Interviewer: This site on acyl carrier protein has a patch of nonpolar side chains bordered by acidic ones. How does a binder cover the patch without stranding those charges away from water?

The target sequence is: MSNIEERVKKIIVEQLGVDEAEVKNESSFVEDLGADSLDTVELVMALEEEFDTEIPDEEAEKITTVQAAIDYVTSNAQ

The starting minibinder, 85 residues long, is: SDAMKEVIVAEFESNIRKLMDKYGKYLTDEQKAILEESAAELLGELEAAKEEMKGEEDDSEFELIAWLLLLPFGKMIQRFRKQNQ

Modelled complex:
Amino acid sequence: MSNIEERVKKIIVEQLGVDEAEVKNESSFVEDLGADSLDTVELVMALEEEFDTEIPDEEAEKITTVQAAIDYVTSNAQ
Amino acid sequence: SDAMKEVIVAEFESNIRKLMDKYGKYLTDEQKAILEESAAELLGELEAAKEEMKGEEDDSEFELIAWLLLLPFGKMIQRFRKQNQ
């Protein structure tokens, strides 16, 4: 597991209050992990804080799964 | 439905308050005043969208609009928090 993937999954566990074992790369935040609309906003805020970046609104609306979050951060950490 | 749209508006207001309650302690009085003004503007936009969509039974689009208004509010809080570090 990459450092970025590990850090992203830790944020998801913390923000959504789910078990680490429940978090799969294909998991949908809303449909699989039980996130509500506030949870997803706070998740974006937490990702911005952890990776010291700003996620444009149009990109944030695409971050609906664990893998999408990993992909965004991986592409934008450079 | 019109009744569900009222629920969505109430949830939007509740979510704004939850964000202010949770993060307000990290913000200056000036930043909080800016956020309160922004929240009032966003609520006005949501109410206008509710009126435009009055009579529509499927609330999916209205729900998405509410989320798209809440997201930039949360990001503004994050920007202010980073400025204060």

Designer: All the structures and effects here come from computational prediction, and real binding may differ. Binder helix 1 lies against target Leu38 and Glu42. On binder helix 3, Trp67, Leu70 and Leu71 gather around target Val41, while Lys75, Arg81 and Lys82 pair with target carboxylates.

Interviewer: What does the first trial give, with glutamate in place of the binder's Ala40?

Designer: The modelled interaction is essentially unchanged. Neither side chain at this helix 2 position keeps any contact with the target, so the added charge has no partner there. Alanine stays.

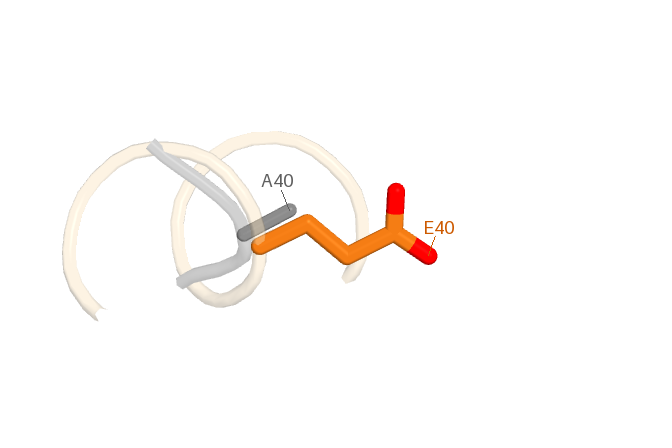
Glutamate in place of binder Ala40, with the old side chain gray and the new one orange; target residues, blue in close-ups, are too distant to appear. Here and below, any dashes link polar atoms that lie close in one sampled model; a bond that most other predictions lack is treated as absent in the text.

Interviewer: And phenylalanine in place of Arg79, on binder helix 3?

Designer: That is a predicted gain, and it carries forward. Arginine only grazes target Glu54, and phenylalanine has no lasting contact, so the benefit may be indirect. Binder Trp67 adds packing against target Thr40 and a hydrogen bond to the backbone of target Ser37, although binder Gln78 loses its bond to the backbone of target Met45.

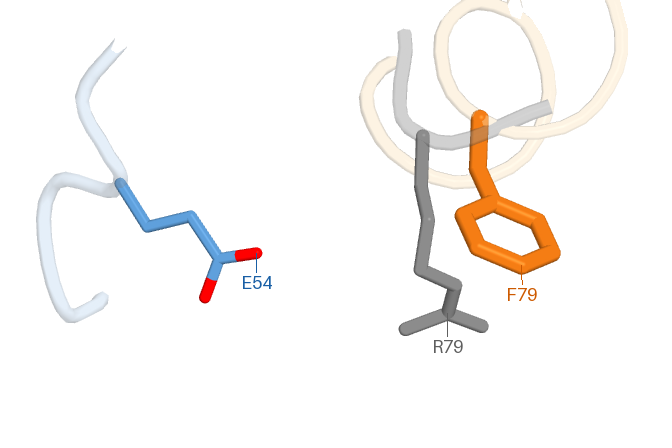
Phenylalanine in place of binder Arg79, with target Glu54.

Interviewer: What about glutamine in place of Glu13, on binder helix 1?

Designer: Predicted affinity stays about level with the best design so far. Neither residue engages the target, which may be why removing the charge matters so little. Glutamate remains.

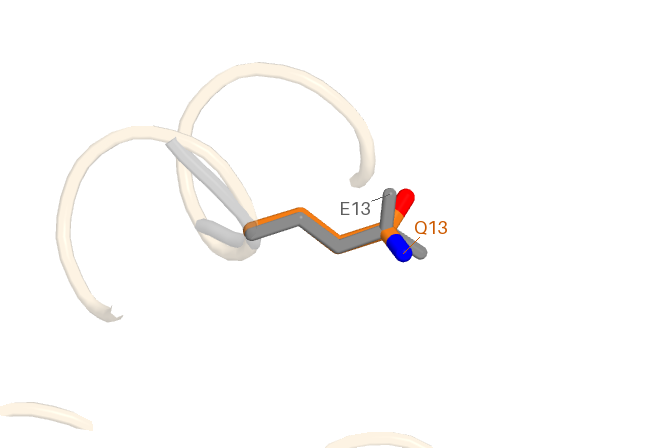
Glutamine in place of binder Glu13, with no target residue near enough to draw.

Interviewer: How does asparagine fare in place of binder Lys75?

Designer: The modelled interface deteriorates sharply, so lysine stays. From helix 3, it forms salt bridges with target Glu48 and Asp57 and a hydrogen bond to the backbone of target Ile55. Asparagine manages only a hydrogen bond to that aspartate. A short, neutral amide probably lacks both the reach and the charge to join these groups.

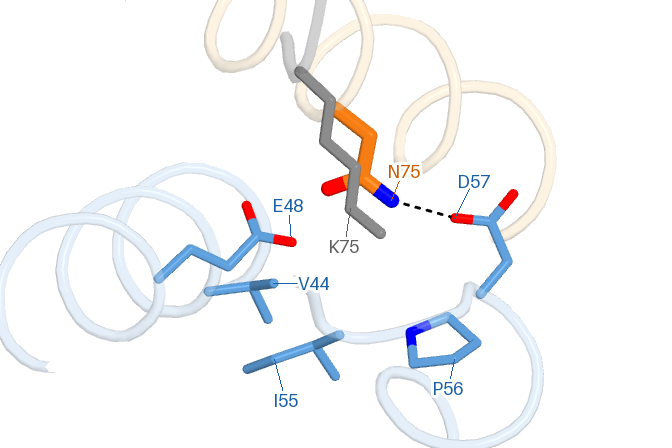
Asparagine in place of binder Lys75, among target Val44, Glu48, Ile55, Pro56 and Asp57.

Interviewer: Suppose binder helix 3 takes arginine in place of Leu64, tyrosine in place of Trp67 and leucine in place of Gly74.

Designer: Together they are expected to reduce affinity greatly, and none is kept. Arginine gains a salt bridge to target Glu61, but tyrosine lacks tryptophan's hydrogen bonds to target Ser37 and Thr40 and its contact with target Ala60. Leucine puts bulk against target Val41, Glu42 and Met45. Lost bonds or crowding could be responsible, but the trial cannot separate them.

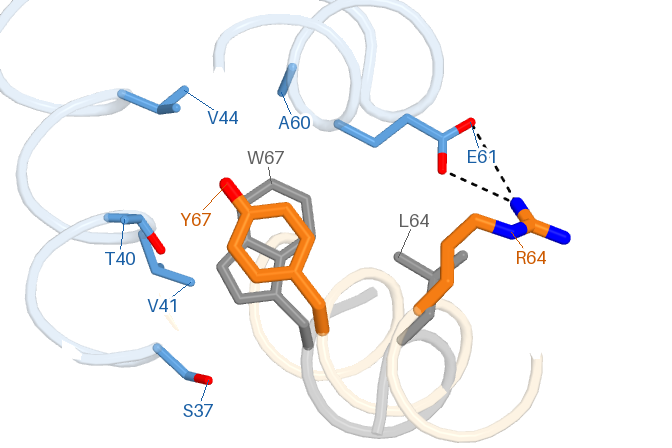
Tyrosine in place of binder Trp67 and arginine in place of Leu64, with target Ser37, Thr40, Val41, Ala60 and Glu61.

Interviewer: What of phenylalanine in place of binder Trp67, with isoleucine in place of Leu70?

Designer: The modelled interaction gets weaker, and the pair is dropped. Phenylalanine preserves much of the packing, but has no ring NH to donate to target Ser37 or Thr40. Isoleucine, branched nearer its backbone, only brushes target Val41, where leucine sits snugly. Either change may contribute.

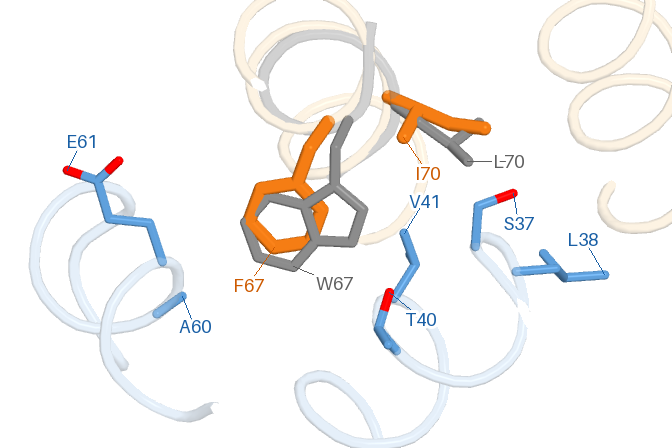
Phenylalanine in place of binder Trp67 and isoleucine in place of Leu70, near target Ser37, Thr40, Val41, Ala60 and Glu61.

Interviewer: And histidine in place of binder Lys22, with asparagine in place of Gln78?

Designer: The pair is computed to be roughly neutral and is not adopted. On helix 1, a salt bridge to target Glu42 becomes a hydrogen bond. On helix 3, asparagine still touches target Met45 and bonds to its backbone instead of to target Glu49. These polar exchanges may roughly balance.

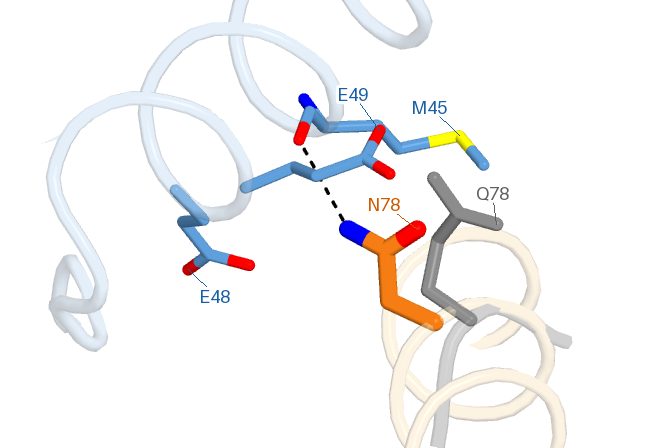
Asparagine in place of binder Gln78, beside target Met45, Glu48 and Glu49.

Interviewer: What happens with arginine alone in place of binder Leu70?

Designer: A large predicted loss follows, so leucine stays. Arginine gives up the packing on target Val41 for a hydrogen bond to target Ser37. Its long, positively charged side chain may be hard to accommodate beside the nonpolar patch, even on an acidic target.

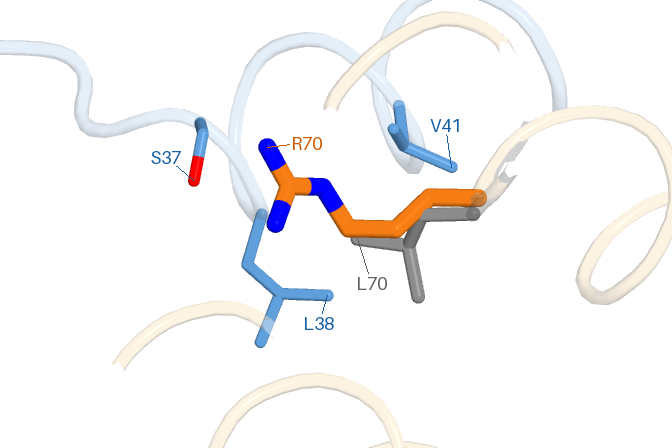
Arginine in place of binder Leu70, with target Ser37, Leu38 and Val41.

Interviewer: And arginine in place of Asn15, on binder helix 1?

Designer: It is computed to be strongly unfavorable and is discarded. Asparagine hydrogen-bonds to target Ser37 and rests on target Leu38. Arginine makes salt bridges to target Asp36 and Asp39, but binder Lys18 and Leu19 come off target Leu38, binder Lys22 loses its salt bridge, and binder Glu11 ends up near the like-charged target Asp36. The new pairings seem to displace the helix.

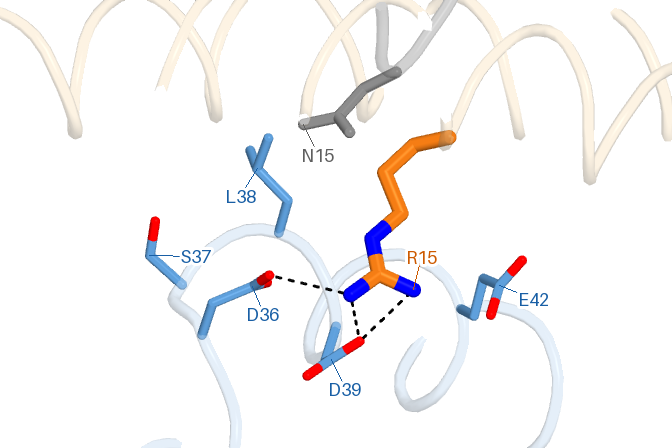
Arginine in place of binder Asn15, near target Asp36, Ser37, Leu38, Asp39 and Glu42.

Interviewer: What does methionine do in place of binder Gly74?

Designer: The modelled interaction gets much weaker, so glycine remains. Glycine scarcely meets target Met45, whereas methionine presses on both it and target Val41. Meanwhile binder Asn15, Leu19 and Tyr23 each lose a contact. Bulk at this point on helix 3 plausibly props helix 1 away from the target.

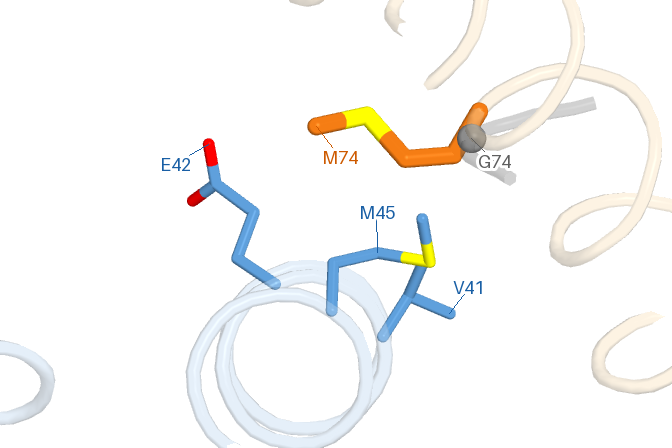
Methionine in place of binder Gly74, with target Val41, Glu42 and Met45.

Interviewer: Consider leucine in place of binder Lys18, glutamate in place of Leu70 and isoleucine in place of Pro72.

Designer: No appreciable change in affinity is predicted, and the set is left behind. Leucine lies on target Leu38 as lysine does, and isoleucine loses proline's faint contact with target Asp57. Glutamate only skims target Ser37 and Val41, so the packing from binder Leu70 appears dispensable in this combination. The contacts do not explain why this fares so differently from arginine there.

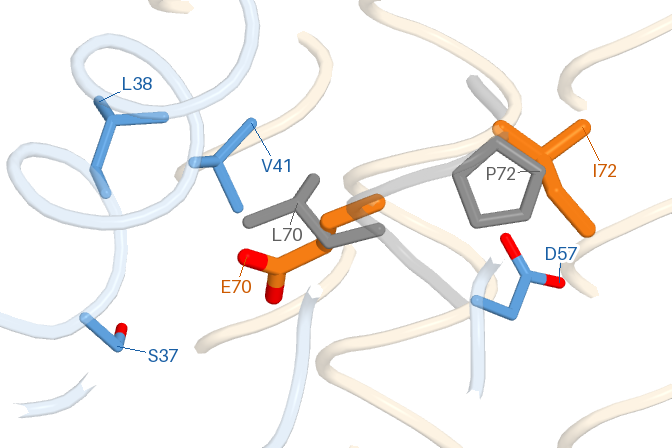
Glutamate in place of binder Leu70 and isoleucine in place of Pro72, with target Ser37, Leu38, Val41 and Asp57.

Interviewer: How about valine in place of binder Asn15, plus histidine in place of Leu68?

Designer: The modelled interface deteriorates badly, and both are rejected. Valine touches target Ser37 and Leu38, but its side chain cannot hydrogen-bond. Histidine turns leucine's marginal contacts into packing on target Asp57 and a bond to target Glu61, yet binder Trp67 loses its hold on target Ser37. Neither substitution can be blamed alone.

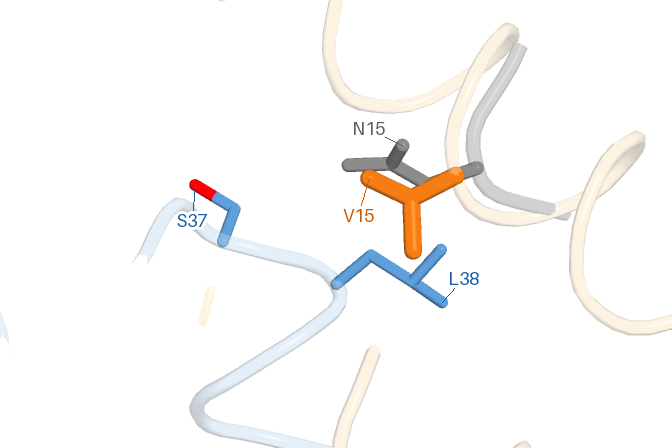
Valine in place of binder Asn15, beside target Ser37 and Leu38.

Interviewer: What comes of glutamine in place of binder Ile16 and arginine in place of Glu63?

Designer: The modelled interface improves, making this the best design so far. Neither position, on helices 1 and 3 respectively, holds a target contact before or after. Binder Leu19 shifts from target Glu42 to Met45, binder Tyr23 settles against that glutamate, and binder Asn15 and Trp67 lose their hydrogen bonds to target Ser37. A more positive binder may suit the acidic surface, but the contacts offer no clear explanation.

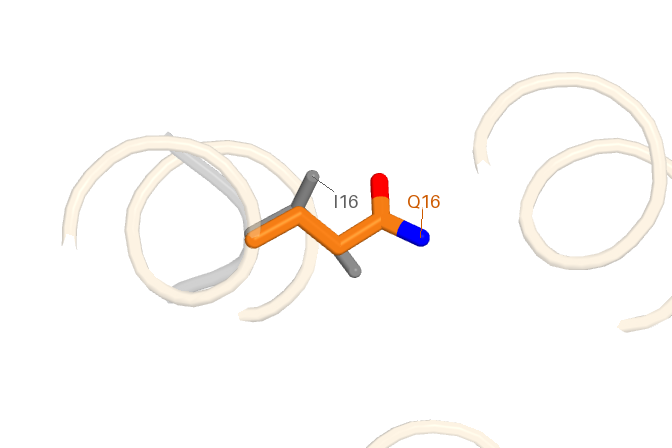
Glutamine in place of binder Ile16, with no target residue close enough to show.

Interviewer: And aspartate in place of binder Asn15, arginine in place of Pro72 and valine in place of Gln78?

Designer: Computed affinity holds about steady, so these are not carried forward. Aspartate, similar in size to asparagine, keeps the contact with target Leu38. Arginine finds no stable partner where proline grazes target Asp57. Valine maintains the packing on target Met45 and also meets target Glu49.

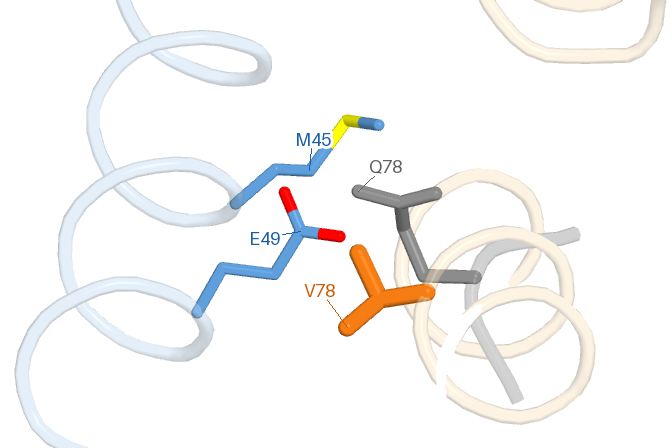
Valine in place of binder Gln78, with target Met45 and Glu49.

Interviewer: What is the effect of phenylalanine in place of Leu64, on binder helix 3?

Designer: It is expected to reduce affinity, so leucine stays. The ring leans on target Glu61, which leucine hardly reaches, while binder Trp67 loses its packing against target Thr40. An aromatic ring beside a carboxylate may be poor compensation for disturbing the tryptophan.

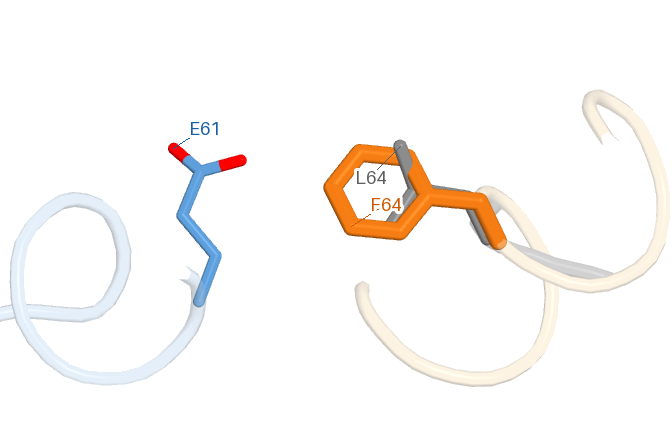
Phenylalanine in place of binder Leu64, beside target Glu61.

Interviewer: Take isoleucine in place of binder Tyr23, tryptophan in place of Leu68 and tyrosine in place of Leu70.

Designer: The predicted loss is large, and none is retained. This variant cannot be placed reliably on the target, so its contacts are unknown. Isoleucine cannot supply tyrosine's hydrogen bond to target Glu42, and larger rings might crowd target Val41 and Asp57, but that is conjecture.

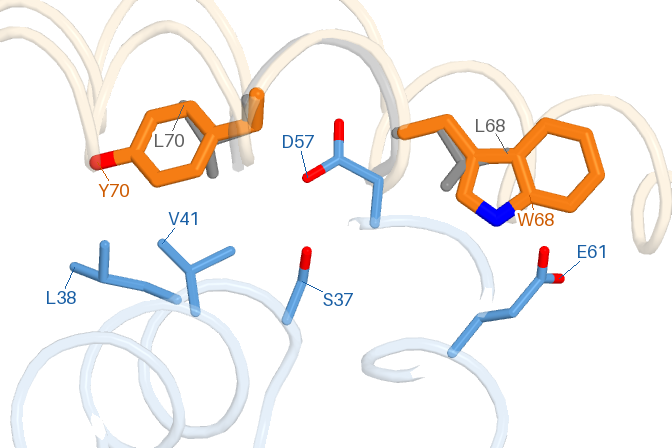
Tyrosine in place of binder Leu70 and tryptophan in place of Leu68, overlaid on the earlier design's pose with target Ser37, Leu38, Val41, Asp57 and Glu61.

Interviewer: What about proline in place of binder Ala40, alanine in place of Pro72 and phenylalanine in place of Gln78?

Designer: The combination is expected to enhance affinity, and it is kept. Of the new residues, only phenylalanine steadily touches the target, lying on Met45 as glutamine does. Aromatic rings suit methionine's sulfur, but the proline changes could alter helix shape, so credit cannot be assigned. Binder Arg81 gains a salt bridge to target Glu49, and binder Leu64 and Leu68 gain packing, while binder Leu19 and Tyr23 leave target Met45.

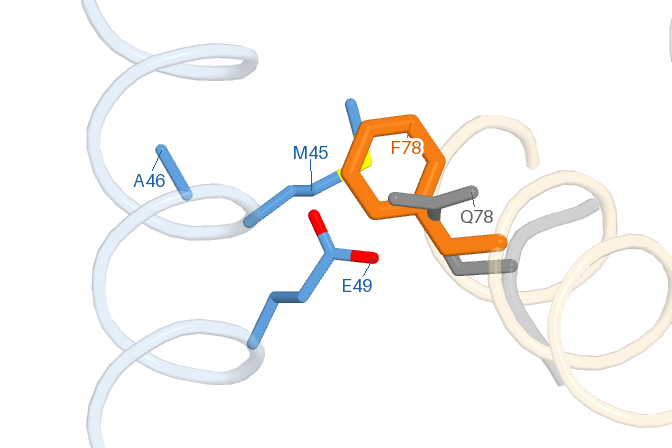
Phenylalanine in place of binder Gln78, with target Met45, Ala46 and Glu49.

Interviewer: Which design is best overall?

Designer: That one, combining Gln16, Pro40, Arg63, Ala72, Phe78 and Phe79. It shows a large predicted gain over the start, with a confidently modelled interface.

Its sequence is: SDAMKEVIVAEFESNQRKLMDKYGKYLTDEQKAILEESAPELLGELEAAKEEMKGEEDDSEFRLIAWLLLLAFGKMIFFFRKQNQ

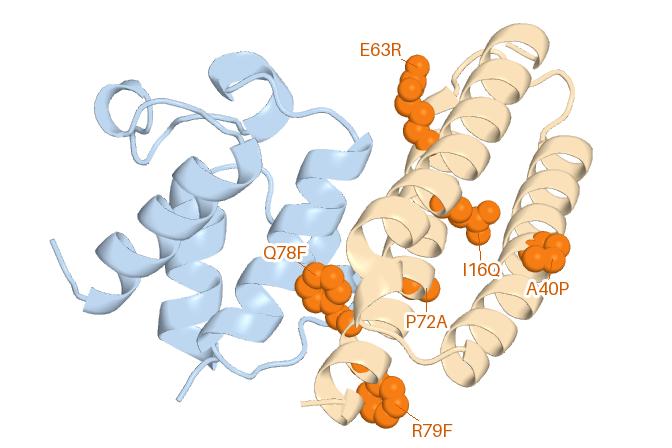
The whole final complex, with the target pale blue, the binder pale orange and side chains that differ from the start as orange spheres.

Interviewer: So what does this target want from a binder?

Designer: The predictions favor a nonpolar center with polar partners for the acidic rim. On binder helix 3, Trp67 offers a broad ring and a hydrogen bond to target Thr40, Leu70 and Leu71 cover target Val41, and Phe78 covers target Met45. Binder position 75 suits a long, positive side chain that reaches target Glu48 and the Ile55 backbone, while binder Arg81 and Lys82 pair with target Glu49 and Asp52. On binder helix 1, a small polar residue at 15 joins Lys18 and Leu19 around target Leu38, and binder Lys22 and Tyr23 hold target Glu42.

In the binder, the predictions disfavor bulk at Gly74, asparagine at 75, arginine at 15 or 70, and phenylalanine at 64. Smaller rings at 67 also fare poorly, though they appear only alongside other substitutions. A new salt bridge or extra packing is no assurance of a predicted gain, especially when neighboring residues lose their contacts to make room for it.